Side-chain swaps in a nanobody modelled against a DUF2789 domain-containing protein

The target was a DUF2789 domain-containing protein from a BD1-7 clade bacterium.

Target sequence: MYMAPITVETLFMQLGLPHSETDIARFIESHRLMKTEHLANAPFWSDAQRAFIRDAWQEDADWVQVIDELDAHLHG

Starting nanobody, numbered sequentially along the chain: DVQLVESGGGLVQPGGSLRLSCAASESNFSRSIMAWYRQGPGEQRELVAVIMSRGSAGYADSVKGRFTISRDNAKNMVYLLMSNLRPEDTAVYYCNRILGGPWGQGTQVTVSS

Computed backbone of the complex, before any changes:
């Protein structure tokens, strides 16, 4: 049984990042992606973080929605 | 494509309250992370409060416990209830999507005795 909702907050927690609402806002404001960059390939992830994002995006529909939401915000 | 109209500002005494409103024309408002910012004279715009798409909220330390952000996804509205206002809260208040596009005109809040 999956007890926690899949949200942008839980994504940040899984990535080992500060995950309060203000932490997430500050992250987004400081990590703008170029139009040609996809979130899954962004240079600011560690190798482990990038692997998690790629795997979750490919394998889990619930994570796809959250990752797409974050990707959209990072592109401004 | 995004238009933001802030309202509800005014002149208020210290200790007073105001409720700011933000009408957003964001096409995907229910999925957006929305925020209030403020800019005092000669200062950079700073984040005051943020509300996640699912409704959880965060606040800058300077306003925590005094301000409440809320949203109404059916009406595409964001609100900021400000209580126990202080002179240092004097600023133009803006709403926007996090890392959003053009800013609105903002709404002036002035707290003076």
């Amino acid at each position: 049984m999956y007890m926690a909702p899949i949200t942008v907050e839980t994504l940040f927690m899984q990535l080992g990042l500060p995950h309060s609402e203000t932490d997430i806002a500050r992250f987004i404001e400081s990590h703008r992606l170029m139009k040609t960059e996809h979130l899954a390939n962004a240079p600011f992830w560690s190798d482990a973080q990038r692997a998690f994002i790629r795997d979750a995006w490919q394998e889990d529909a619930d994570w796809v929605q959250v990752i797409d939401e974050l990707d959209a915000h990072l592109h401004g | 494509d995004v238009q933001l109209v802030e309202s509800g500002g005014g002149l208020v005494q210290p200790g007073g309250s105001l409720r700011l409103s933000c009408a957003a024309s964001e096409s995907n408002f229910s999925r957006s992370i929305m925020a209030w910012y403020r800019q005092g004279p000669g200062e950079q715009r700073e984040l005051v409060a943020v509300i996640m798409s699912r409704g959880s909220a965060g606040y800058a330390d300077s306003v925590k416990g005094r301000f409440t952000i809320s949203r109404d996804n059916a009406k595409n509205m964001v609100y900021l209830l400000m209580s126990n206002l202080r002179p240092e809260d004097t600023a133009v208040y803006y709403c926007n999507r996090i890392l959003g596009g053009p800013w609105g005109q903002g709404t002036q809040v002035t707290v003076s005795s």

All structures and binding effects described here were inferred by computation, not measured.

The first variant, M52->Y in the binder's CDR2, scored far below the starting design, which served as the initial reference. M52 had packed against target residues V8, E9, E21 and I24. The tyrosine variant could not be placed reliably on the target, so its contacts were unknown, but a rigid ring may have fitted poorly where a flexible methionine had lain.

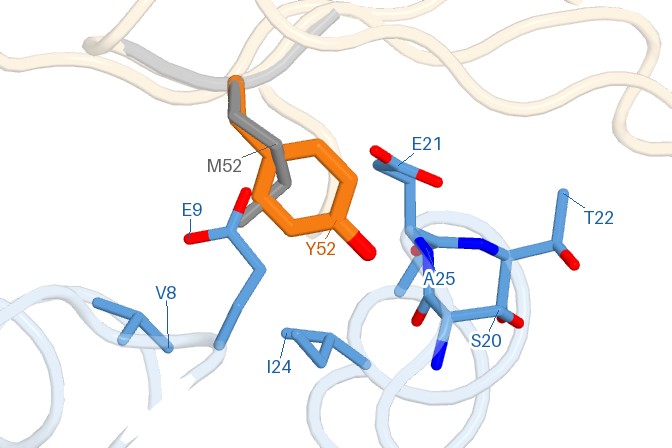
M52->Y near target V8, E9, E21 and I24, with the variant laid onto the reference pose, the old side chain gray, the new one orange and target residues blue. Throughout, dashed lines are the polar contacts of just the one model drawn; only those that persist from model to model count as bonds in the text.

S56->L, also in CDR2, greatly reduced predicted binding. The serine had hydrogen-bonded to the target's E9 and E21, and the variant yielded no dependable model of the complex. Leucine cannot make those side-chain bonds, and its hydrophobic bulk was probably ill suited to two carboxylates.

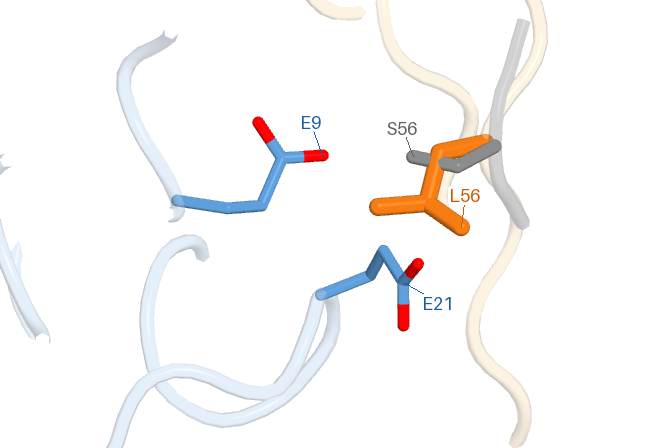
S56->L beside target E9 and E21, with the variant laid onto the reference pose.

The CDR2 swap Y59->T came out ahead in the prediction and became the reference. Both tyrosine and threonine only grazed the target's T22, so the contacts did not explain the gain.

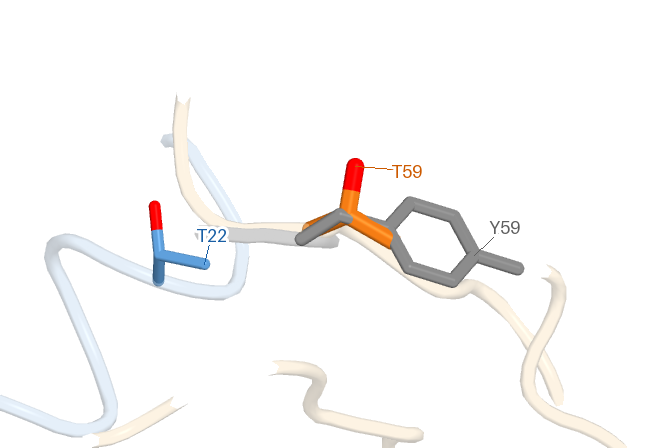
Y59->T near target T22.

With S53->K in CDR2, the design fell far behind in the prediction. S53 had hydrogen-bonded to the target's E69 in the starting design, although it made only marginal contact in the current reference. Lysine might have paired with that glutamate, but no trustworthy pose emerged, perhaps because the site had too little room for a long side chain.

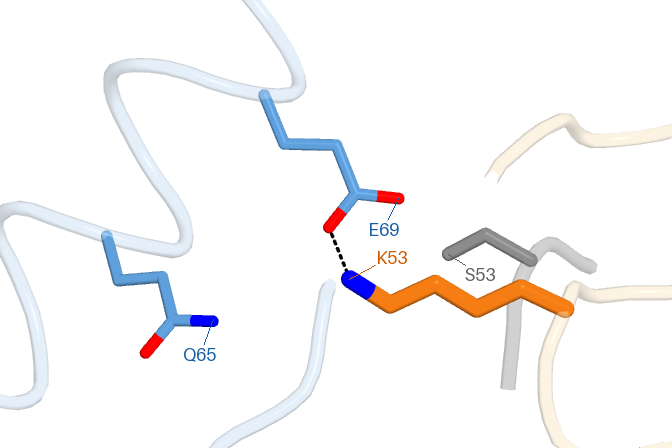
S53->K near target Q65 and E69.

The next variant combined I33->W in CDR1 with R54->N in CDR2 and scored far above the reference. I33 had touched only the target's H73, through packing and a backbone hydrogen bond. W33 kept both, added packing against target V8, I24, I28, E69 and L70, and hydrogen-bonded to E69. An indole offers a broad nonpolar face and an NH donor, a plausible match for hydrophobic helical residues bordered by a glutamate.

Position 54 stayed peripheral, brushing target T7 and Q65 as arginine and T7 and E9 as asparagine. Elsewhere, the binder's M52 lost its packing on E9 and I24, and S56 lost its bond to E9. The contacts pointed to the tryptophan, although this variant alone could not separate the swaps. Both were carried forward.

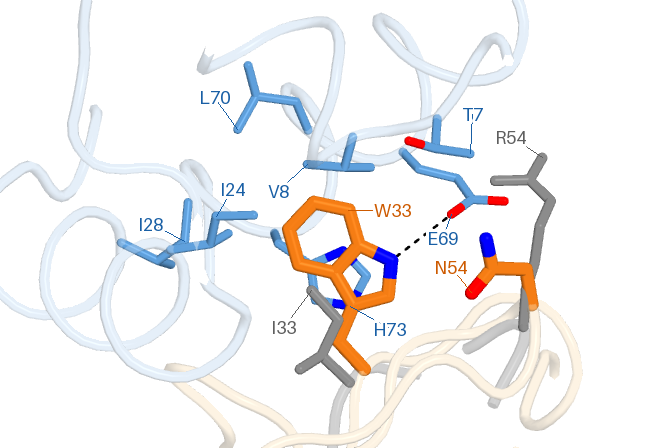
I33->W and R54->N with target T7, V8, I24, I28, E69, L70 and H73.

Predicted binding dropped sharply when W33->L was paired with L99->S in CDR3. L33 retained only packing on the target's H73. L99 had packed against target I28, R32, L74 and G76, whereas S99 touched G76, bonded to the backbone of H73 and made a backbone hydrogen bond to R32. The binder also lost the bonds from S53 to E69 and from R97 to the A72 backbone, while M52 traded V8 for I24. Either swap could have contributed to the decline.

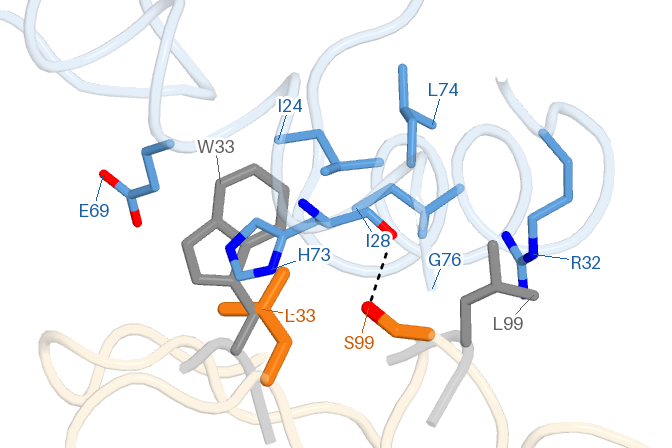
W33->L and L99->S with target I24, I28, R32, E69, H73, L74 and G76.

S32->L in CDR1, together with L99->Y, scored below the reference. Position 32 hardly reached the target's H73 with either residue. Y99 packed only on target R32, and the binder's R97 lost its packing on H73 and its bond to the A72 backbone. The ring may have disturbed the CDR3 loop, but its effect was not isolated.

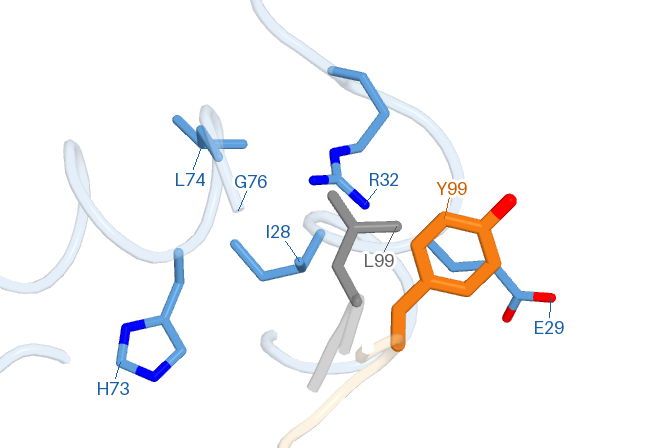
L99->Y with target I28, E29, R32, H73, L74 and G76.

A variant carrying W33->I and S56->R came out far behind in the prediction. R56 formed salt bridges with the target's E9 and E21, where serine had only packed on E21, and the binder's M52 regained I24. I33, however, was again confined to target H73. The new charge pairs apparently could not make up for the missing tryptophan contacts.

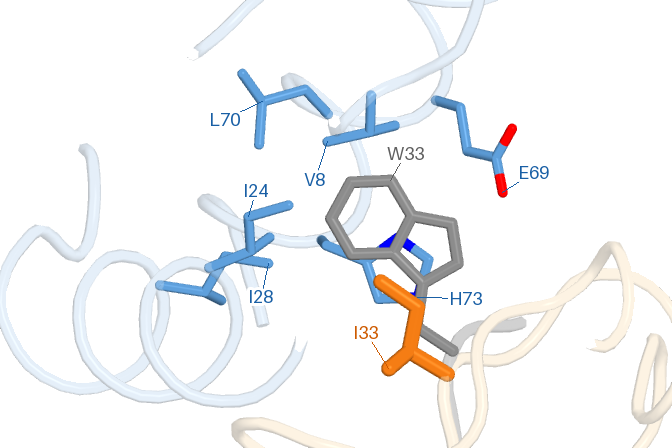
W33->I with target V8, I24, I28, E69, L70 and H73.

On its own, L99->T strongly reduced predicted binding. Threonine made a backbone hydrogen bond to the target's R32 and packed on H73 and G76, but gave up I28 and L74. The binder's M52 picked up I24, while R97 again lost its contacts with A72 and H73. The branched side chain may have competed with R97 for space near H73.

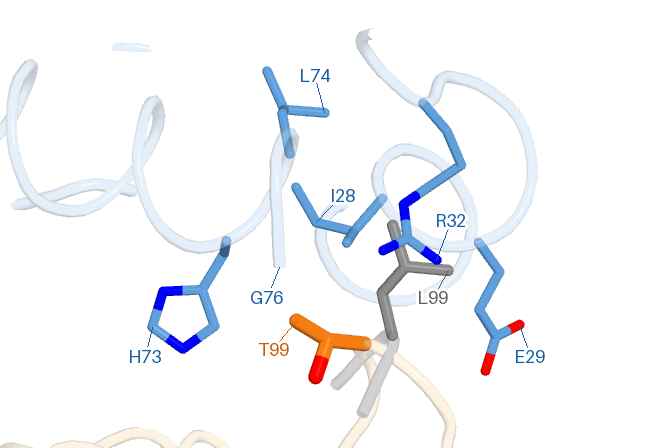
L99->T with target I28, E29, R32, H73, L74 and G76.

W33->H scored far below the reference and produced no reliable bound structure. Histidine keeps an aromatic ring and an NH group, but it is smaller and more polar, and it probably could not cover the target's V8, I24, I28 and L70 as tryptophan had.

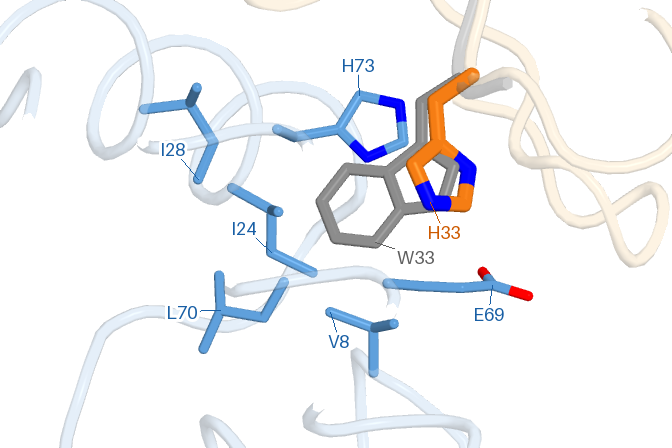
W33->H among target V8, I24, I28, E69, L70 and H73, with the variant laid onto the reference pose.

L99->G improved predicted binding and was adopted as the reference. Glycine gave up all of leucine's packing and made only a backbone hydrogen bond to the target's R32. Serine and threonine had made that bond too, so it could not by itself account for the gain. Unlike the other variants at this position, this one preserved the contacts of the binder's R97. Glycine's small size and backbone freedom may have let CDR3 settle without crowding that arginine.

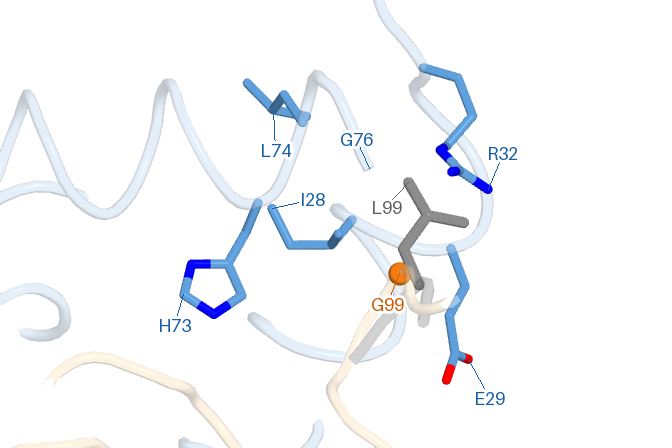
L99->G with target I28, E29, R32, H73, L74 and G76.

Predicted binding was essentially unchanged by S56->T, and serine was retained. Packing on the target's E21 gave way to glancing contact with E9 and E21. A small hydroxyl side chain of either kind seemed acceptable beside these acidic residues.

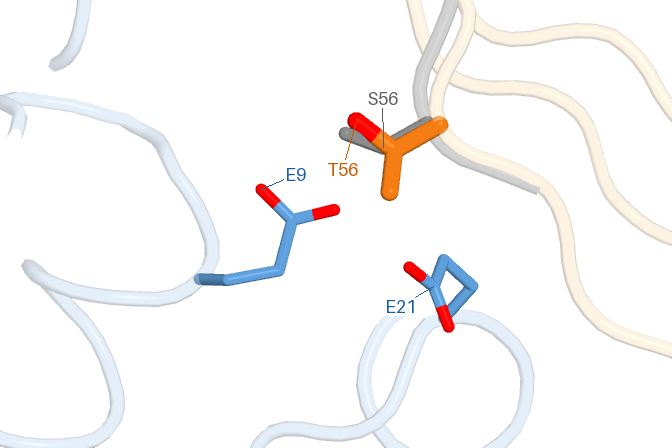
S56->T beside target E9 and E21.

The pair S32->D and W33->Y came out behind in the prediction. D32 remained at the fringe of the target's H73. Y33 kept the hydrogen bonds to E69 and H73 and much of the packing, but no longer reached I24 or L70, while the binder's V50 gained contact with target A25. Tyrosine looked like a partial substitute for tryptophan, though the aspartate may also have affected the result.

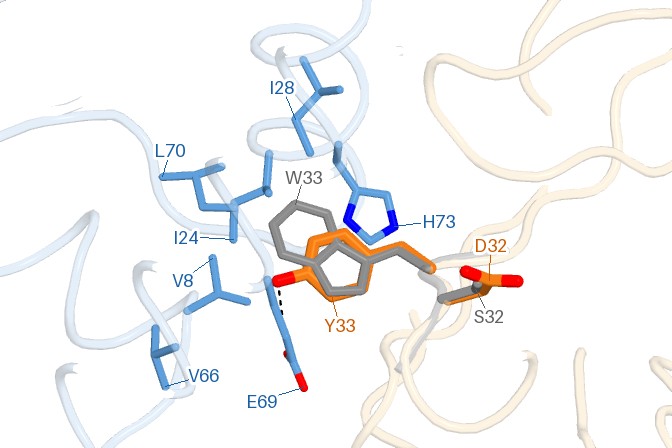
W33->Y and S32->D with target V8, I24, I28, V66, E69, L70 and H73.

A57->P in CDR2 scored about level with the reference and was not kept. Neither residue did more than skim the target's E21, and the loop appeared to tolerate proline's restricted backbone.

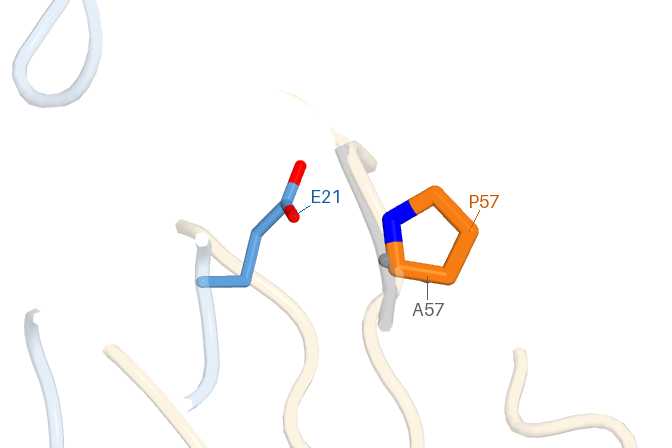
A57->P near target E21.

W33->I and S56->R, now combined on the G99 background, scored far below the reference. R56 again formed salt bridges with the target's E9 and E21, while I33 merely packed on H73. The binder's I98 gained contact with E29, but R31 lost E69, M52 lost V8 and R97 lost its bond to the A72 backbone. As before, favorable charge pairing did not rescue a design lacking the tryptophan.

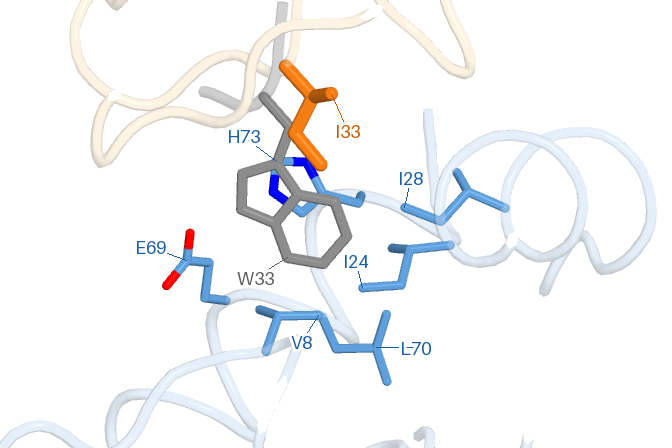
W33->I with target V8, I24, I28, E69, L70 and H73.

Made alone, W33->L left the design far behind in the prediction. Leucine packed only on the target's H73, without either hydrogen bond. The binder's L47, M52 and R97 also lost contacts with target R26, V8 and A72, respectively. This single swap indicated that hydrophobicity was not enough at position 33, and that tryptophan probably steadied the surrounding interface as well.

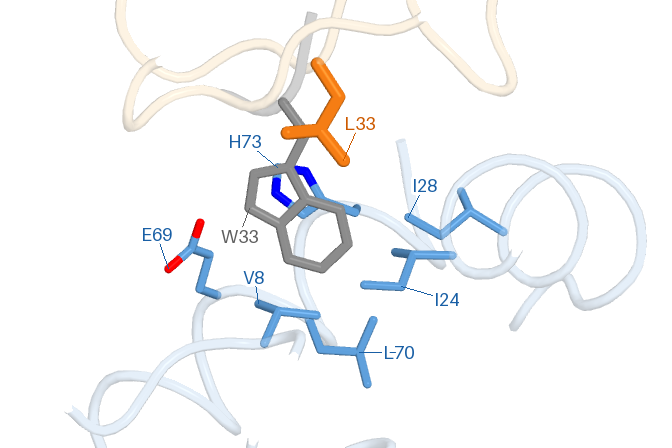
W33->L with target V8, I24, I28, E69, L70 and H73.

The best design overall carried I33->W, R54->N, Y59->T and L99->G. It scored far above the starting nanobody, and its interface was predicted with confidence.

Final sequence: DVQLVESGGGLVQPGGSLRLSCAASESNFSRSWMAWYRQGPGEQRELVAVIMSNGSAGTADSVKGRFTISRDNAKNMVYLLMSNLRPEDTAVYYCNRIGGGPWGQGTQVTVSS

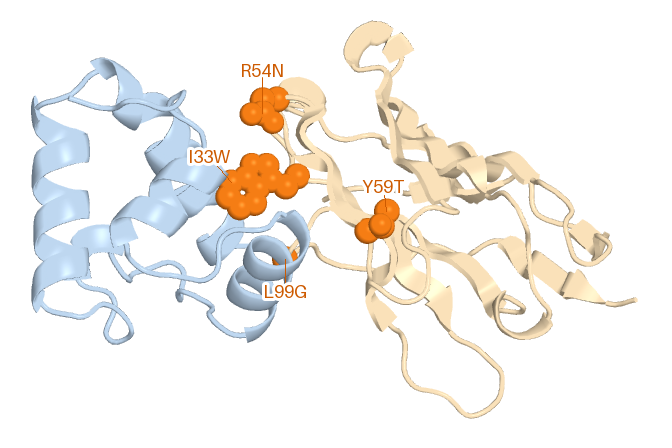
The final complex, with the target pale blue, the binder pale orange and side chains that differ from the start shown as orange spheres.

Taken together, the predictions favored a large aromatic residue with a hydrogen-bond donor at binder position 33. Tryptophan served best, spanning the target's V8, I24, I28, L70 and H73 while bonding to E69. In CDR2 they favored flexible M52 against target V8, E21 and I24, small polar S53 near E69, and serine or threonine at 56 beside E21. In CDR3 they favored glycine at 99, bonded to target R32, with R97 left free to pack on H73 and bond to the A72 and G76 backbones.

Other binder residues supported the modelled interface but were never varied: R31 lay against target Q65 and E69, Y37 bonded to E29, L47 packed on T22 and R26, V50 on E21 and T22, and I98 on A25 and I28. N54 and T59 were kept without a clear structural explanation. The predictions argued against smaller residues at 33, tyrosine at 52, lysine at 53, leucine at 56 and threonine at 99, and against giving up the tryptophan's packing in exchange for salt bridges to the target's E9 and E21.